A histidine on a helix of the target, with several binder side chains gathered around it, is the landmark of this site. The target is a bacterial Activator of Hsp90 ATPase homologue 1/2-like C-terminal domain-containing protein, and its partner is a 73-residue minibinder. The structures and the direction of every binding change come from computation, with no measurement to confirm them.

Target: MSEIDHELKIDAAPERVFEALTTLEGVTGWHAPTASGSGEVGSEWVFPYADHPEFRWEITESEAPTRVAWRCTGGPGDSVGTTATFTVTPADGRTLVELRHAGWPGTHGNFRKCNTTWGVLLHHLRDYVETGQSATAFE

Starting binder: MEELTEEEKKVLSIFSAYQPKKSPEEIAEKLNKAGYKISEKKAKYFLEHEDELYPENEDDIWEILEKIKKNLR

Each variant is made from the reference, the best design so far, beginning with this binder. Residues numbered above 100 are the target's; the rest are the binder's unless stated otherwise.

What do Ser13→Val in helix 1 and Glu66→Asn in helix 4 do?

Prediction: The pair is expected to be deleterious. In the reference, Ser13 grazes Thr116, while Glu66 packs against and hydrogen-bonds to His123. Asparagine removes a like charge near Asp127 but may be too short for the histidine. The variant has no reliable pose to check this against.

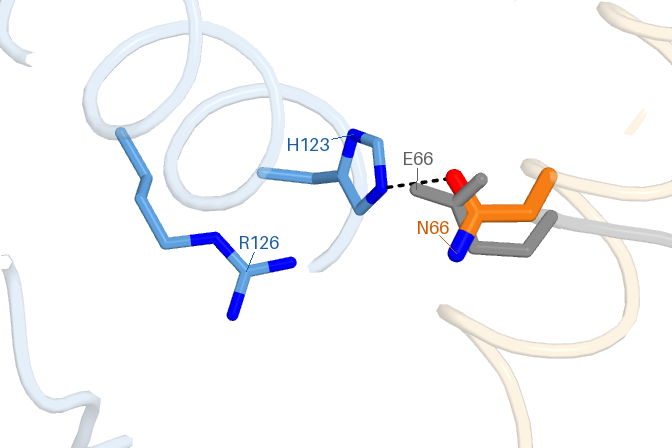
Glu66→Asn near target His123 and Arg126, with the old side chain gray, the new one orange and target residues blue. Each close-up shows one of several predicted models, with close polar atoms joined by dashes; the discussion ignores those that don't recur across predictions.

How does Ser13→Tyr fare with Glu52→Tyr in helix 3?

Prediction: It is computed to be strongly deleterious. The original residues only brush Thr116 and Arg112, respectively. Two large rings may not fit there, though no dependable complex emerges to show it.

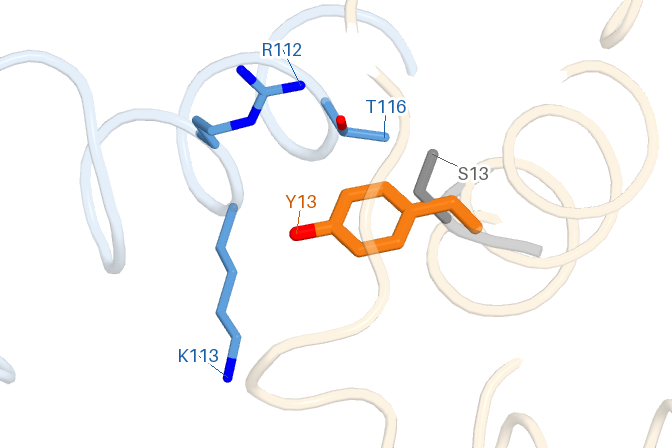
Ser13→Tyr with target Arg112, Lys113 and Thr116.

What follows from Ile61→Pro and Leu65→Ala in helix 4?

Prediction: A strongly deleterious effect is expected. Ile61 rests on Gly119, and Leu65 on Val120 and His123. The new pose is uncertain, but proline may disturb the helix, and alanine offers less nonpolar surface.

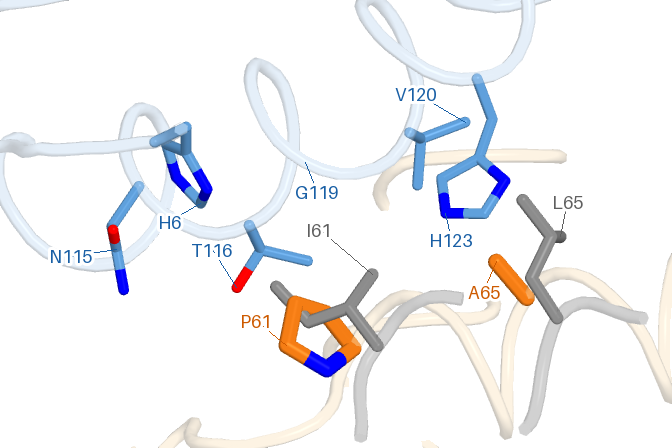
Ile61→Pro and Leu65→Ala with target Gly119, Val120 and His123.

What about Trp62→Phe and Leu65→Met in the same helix?

Prediction: They are predicted to be beneficial, and both enter the reference. Phenylalanine keeps tryptophan's contacts with target Leu8, Leu122 and His123, and packs against Gly119 instead of hydrogen-bonding to its backbone. Methionine, like leucine, covers Val120 and His123. Lys69 gains a hydrogen bond to His124, while Glu66 stops packing against His123. The smaller ring and flexible chain may fit better together, but their contributions cannot be separated.

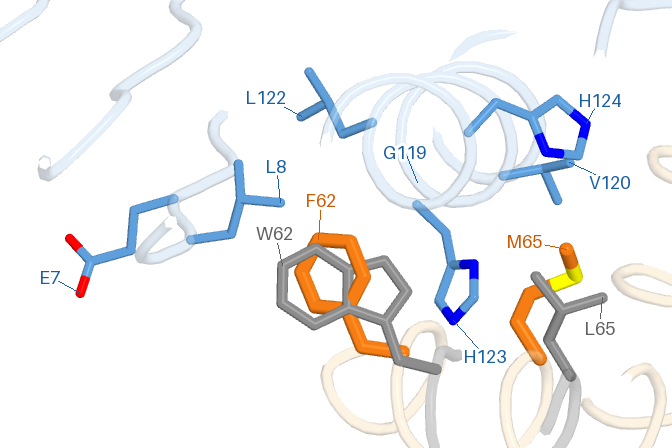
Trp62→Phe and Leu65→Met with target Leu8, Gly119, Val120, Leu122 and His123.

What happens with the loop edit Glu56→Asp plus Phe62→Trp?

Prediction: The modelled effect is strongly deleterious, with no trustworthy pose. Glu56 hydrogen-bonds to Thr107 and forms a salt bridge with Arg112, which the shorter aspartate may struggle to reach. Restoring tryptophan may also contribute, although the starting design accommodates it.

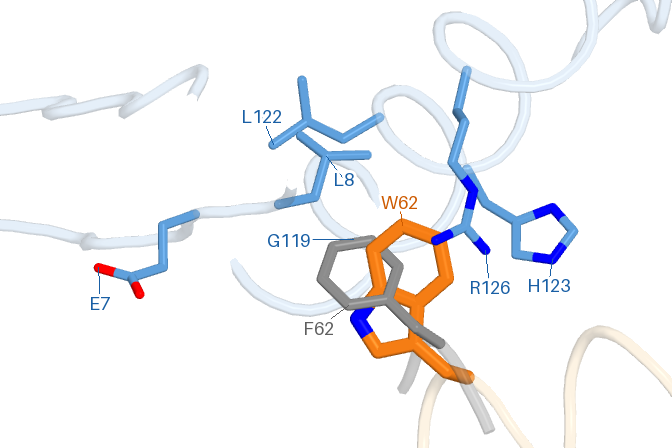
Phe62→Trp with target Leu8, Gly119, Leu122 and His123.

How do Ile14→Ser in helix 1 and Lys69→Arg in helix 4 compare with the reference?

Prediction: They are expected to be highly deleterious. Ile14 lies against Thr116, while Lys69 hydrogen-bonds to His123 and His124 and pairs with Asp127. Serine sheds nonpolar bulk, and arginine keeps the charge but changes its geometry. With the pose unresolved, either could be responsible.

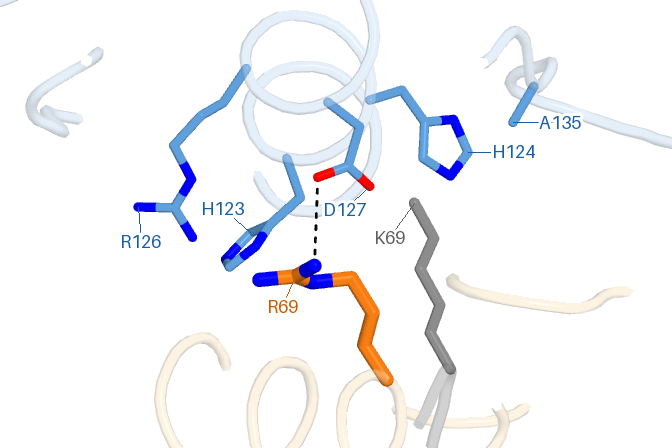
Lys69→Arg with target His123, His124 and Asp127.

What comes of the loop edit Tyr54→Phe with Met65→Leu?

Prediction: This variant is computed to be strongly deleterious. Tyr54 lies against Arg112, Lys113 and Thr116; phenylalanine trades Thr116 for Gly109. Leucine keeps methionine's partners. Glu56 loses its hold on Thr107 and Arg112, while new hydrogen bonds join the Pro55 backbone to Arg112 and Glu58 to Asn115. Removing the hydroxyl may shift the loop, though that edit is not isolated.

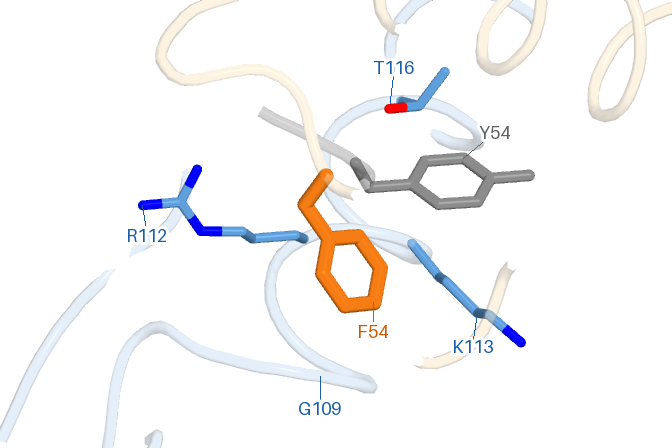
Tyr54→Phe with target Gly109, Arg112, Lys113 and Thr116.

What do Ala17→Tyr in helix 1 and Glu58→Tyr in the loop bring?

Prediction: Their expected effect is strongly deleterious. Ala17 sits against Thr117, and Glu58 hydrogen-bonds to Thr116. Large rings could crowd these close approaches, but the variant cannot be placed with confidence.

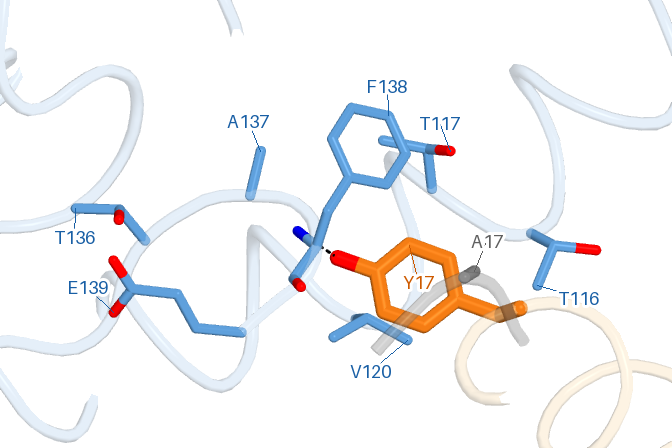
Ala17→Tyr with target Thr117, Val120 and Phe138.

How does Ile14→Ala behave alongside Phe62→Trp?

Prediction: The combination is predicted to be highly deleterious, and its pose is unsettled. Alanine probably gives up isoleucine's contact with Thr116, while tryptophan puts a larger ring back beside target Leu8 and His123.

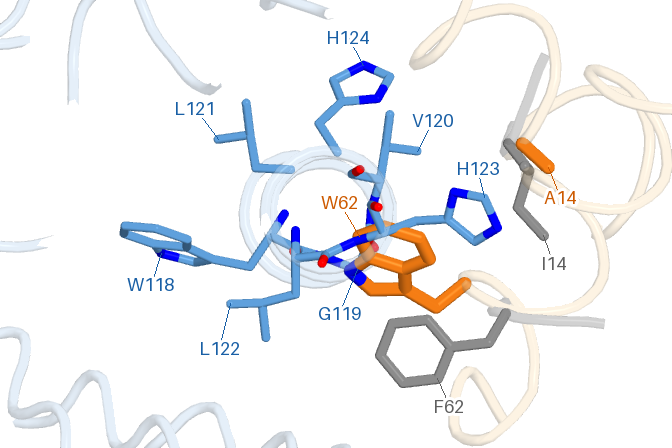
Phe62→Trp and Ile14→Ala, laid onto the earlier design's pose, with target Gly119, Leu122 and His123.

What results from the loop edit Pro20→His with Phe62→Met?

Prediction: A strongly deleterious change is computed. Pro20 touches Phe138, and Phe62 lies among target Leu8, Gly119, Leu122 and His123. Losing proline's rigidity or phenylalanine's flat face could matter; no reliable structure distinguishes them.

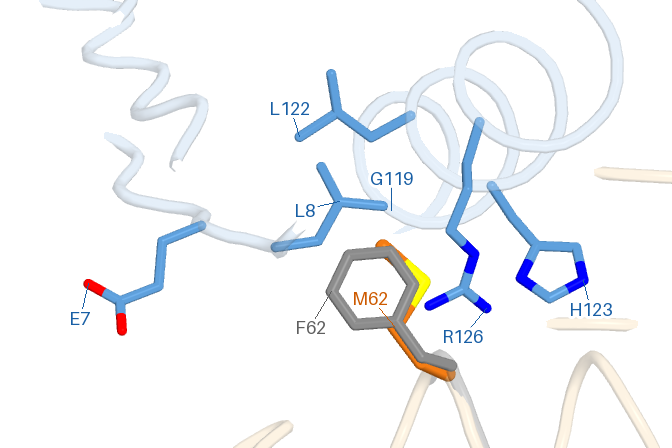
Phe62→Met with target Leu8, Gly119, Leu122 and His123.

What about Ile14→Gln and Ile61→Thr?

Prediction: Together they are expected to be highly deleterious. Both isoleucines contact Thr116, and Ile61 also covers Gly119. Polar replacements plausibly suit this close packing less well, although their own contacts remain uncertain.

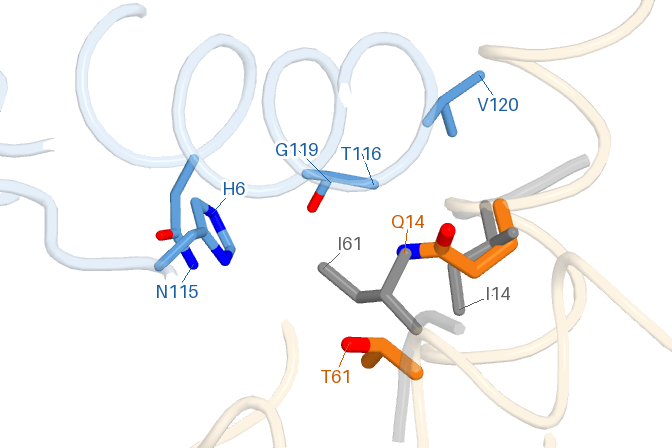
Ile61→Thr and Ile14→Gln, laid onto the earlier design's pose, with target Thr116, Gly119 and Val120.

How do Glu56→Met and Met65→Glu fare?

Prediction: The exchange is modelled as strongly deleterious. Met56 touches Phe111 and Arg112 but lacks glutamate's salt bridge and hydrogen bond. Glu65 still meets Val120 and His123 and adds a hydrogen bond to His124, yet a charge against valine may be costly. Binder Asp51 also loses its salt bridge to Lys113, and Phe62 parts from Gly119 and Leu122.

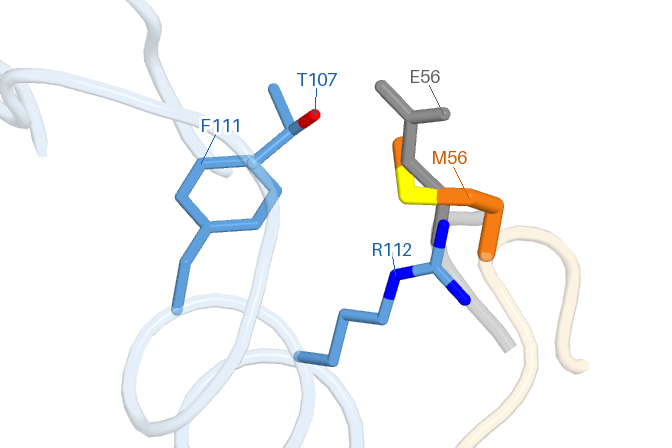
Glu56→Met with target Thr107, Phe111 and Arg112.

What happens when Tyr54→Phe accompanies Glu56→Asp?

Prediction: The result is expected to be strongly deleterious, with no dependable pose. Both original residues engage Arg112. Each edit is chemically conservative, suggesting that this loop depends on the hydroxyl, the acid's reach or both.

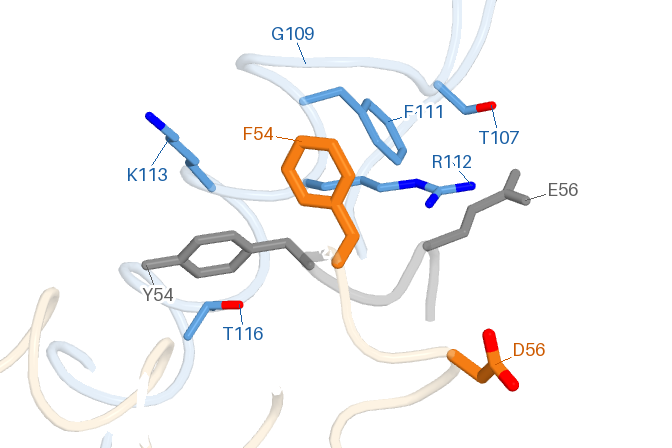
Tyr54→Phe and Glu56→Asp with target Thr107, Arg112, Lys113 and Thr116.

What follows from Tyr18→Met in helix 1 and Glu58→Pro?

Prediction: A beneficial effect is computed, making this the reference. Met18 keeps tyrosine's contact with Val120 but not His124. Pro58 rests on Asn115, replacing glutamate's hydrogen bond to Thr116. Elsewhere, Ala17 reaches Val120, the Lys21 backbone hydrogen-bonds to target Asp51, and Glu50 pairs with Lys113. Hydrogen bonds from the Tyr54 backbone to Arg112 and from Lys69 to His124 disappear, as does Phe62's contact with Leu122. Proline may stiffen the loop while methionine lets helix 1 settle, but neither is tested alone.

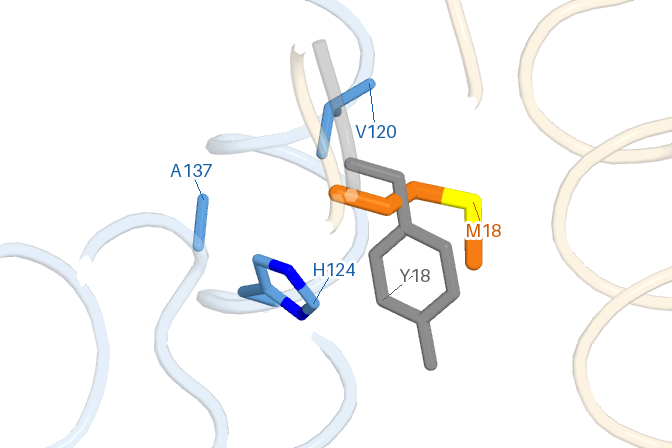
Tyr18→Met with target Val120, His124 and Ala137.

What do Tyr54→Val and Phe62→Pro do?

Prediction: They are predicted to be highly deleterious. Valine retains Arg112 and Lys113 but misses Thr116. Proline keeps only His123, losing target Leu8 and Gly119, and may distort helix 4. Glu56 and Pro58 also lose packing against Thr107 and Asn115, respectively. The smaller side chains seem to leave too much uncovered.

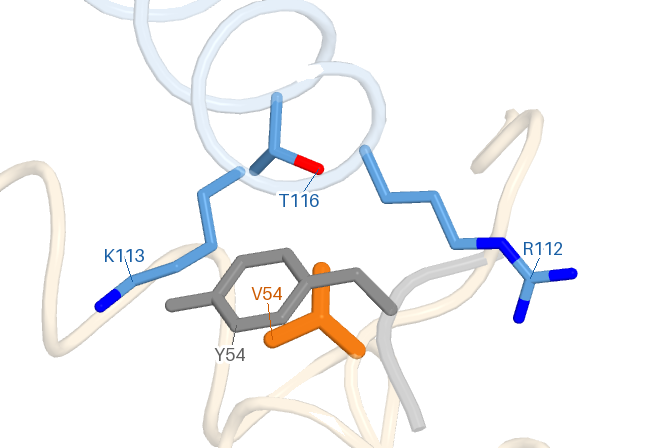
Tyr54→Val with target Arg112, Lys113 and Thr116.

How does Tyr54→Asp fare with Lys69→Tyr?

Prediction: The expected effect is strongly deleterious, and the pose is indeterminate. Aspartate complements the charge of Arg112 and Lys113 but lacks the ring that lies against them. Tyrosine cannot reproduce Lys69's salt bridge to Asp127.

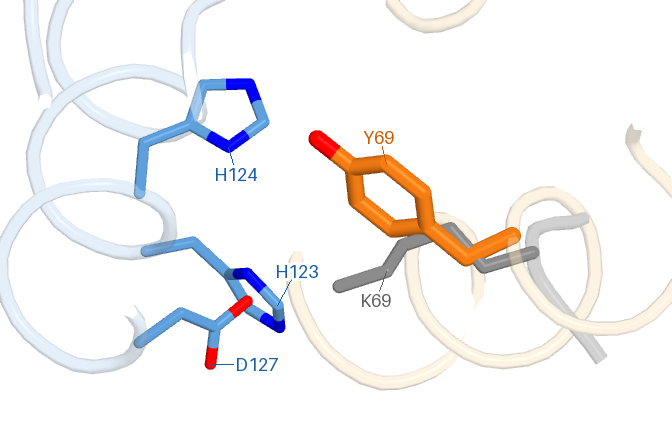
Lys69→Tyr, laid onto the earlier design's pose, with target His123, His124 and Asp127.

What comes of the neighboring loop edits Tyr54→Glu and Pro55→Leu?

Prediction: They are computed to be highly deleterious. Glu54 makes no lasting target contact, forfeiting tyrosine's packing. Where Pro55 skims Arg112 and Thr116, Leu55 forms a backbone hydrogen bond to Arg112. Lys21 loses its bond to target Asp51, and Glu56 leaves Thr107. Opposite charge appears to be a poor substitute for shape here.

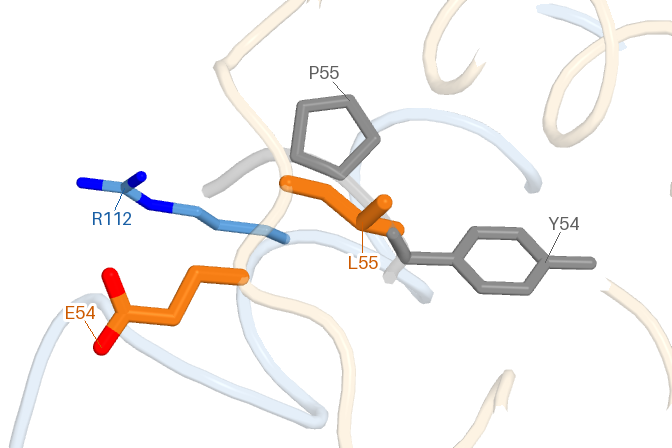
Tyr54→Glu and Pro55→Leu near target Arg112, with the old binder laid onto the new pose.

What about Lys21→Gly in a loop and Glu29→Lys in helix 2?

Prediction: The pair is expected to be beneficial and joins the reference. Glycine gives up lysine's packing against target Asp51 but keeps the backbone hydrogen bond, which needs no side chain. Position 29 has no persistent target contact before or after. The contacts do not explain the gain.

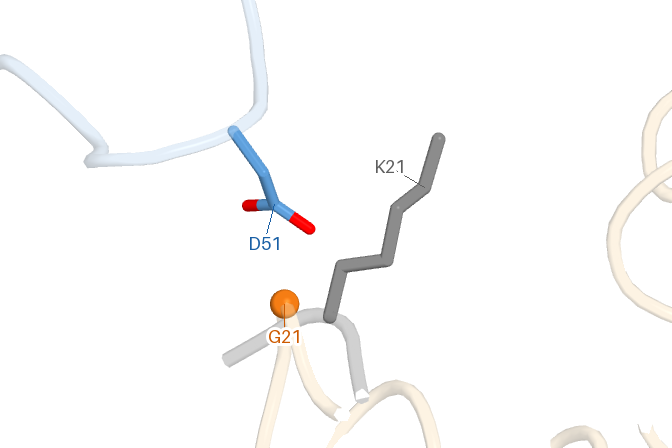
Lys21→Gly with target Asp51.

What results from Glu50→Arg in helix 3 and Phe62→Glu?

Prediction: This variant is modelled as strongly deleterious, without a reliable pose. Arginine replaces the salt-bridge partner of Lys113 with a like charge, and glutamate puts a charge where a ring meets target Leu8 and His123. Either could be costly.

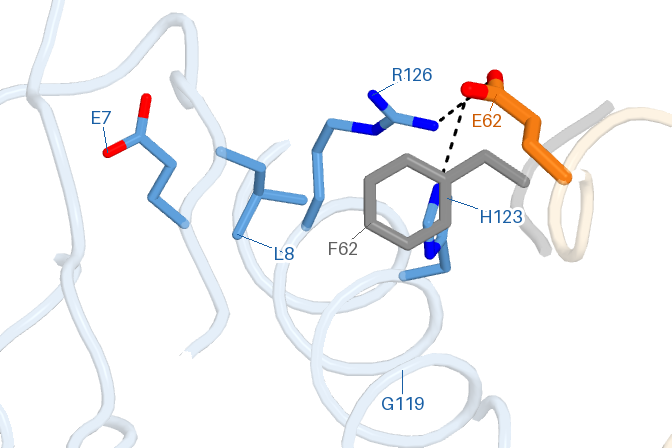
Phe62→Glu with target Leu8, Gly119 and His123.

The best design carries Tyr18→Met, Lys21→Gly, Glu29→Lys, Glu58→Pro, Trp62→Phe and Leu65→Met. Together these are predicted to be strongly beneficial relative to the start, with a confidently modelled interface.

Final binder: MEELTEEEKKVLSIFSAMQPGKSPEEIAKKLNKAGYKISEKKAKYFLEHEDELYPENPDDIFEIMEKIKKNLR

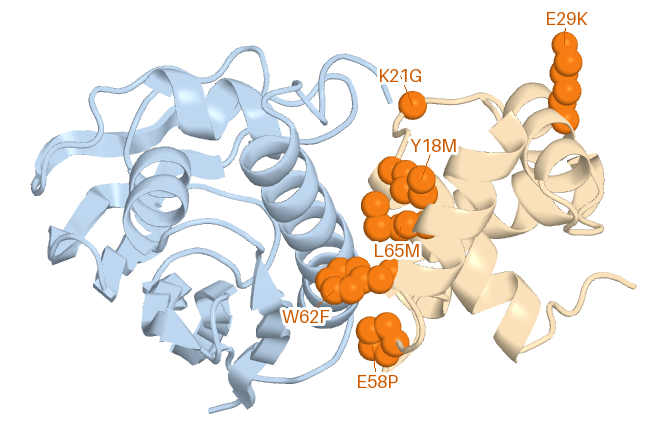
The final complex, with the target pale blue, the binder pale orange and side chains that differ from the start as orange spheres.

The predictions favor nonpolar packing along the target helix: small Ala17 against Thr117 and Val120, Met18, Ile61 and Met65 around Val120, and Phe62 against target Leu8 and His123. In the loops, they favor Tyr54 across Arg112, Lys113 and Thr116, Pro58 beside Asn115, and a backbone hydrogen bond from Gly21 to target Asp51. Salt bridges flank the packing, joining Glu50 to Lys113, Glu56 to Arg112 and Lys69 to Asp127, while Glu66 hydrogen-bonds to His123.

Because edits come in pairs, rules for single positions remain inferences. The predictions argue against replacing Tyr54 or Phe62, shortening or neutralizing Glu56, shrinking Ile14, adding large rings at binder positions 13 or 17, and putting polar groups or proline into the nonpolar face of helix 4.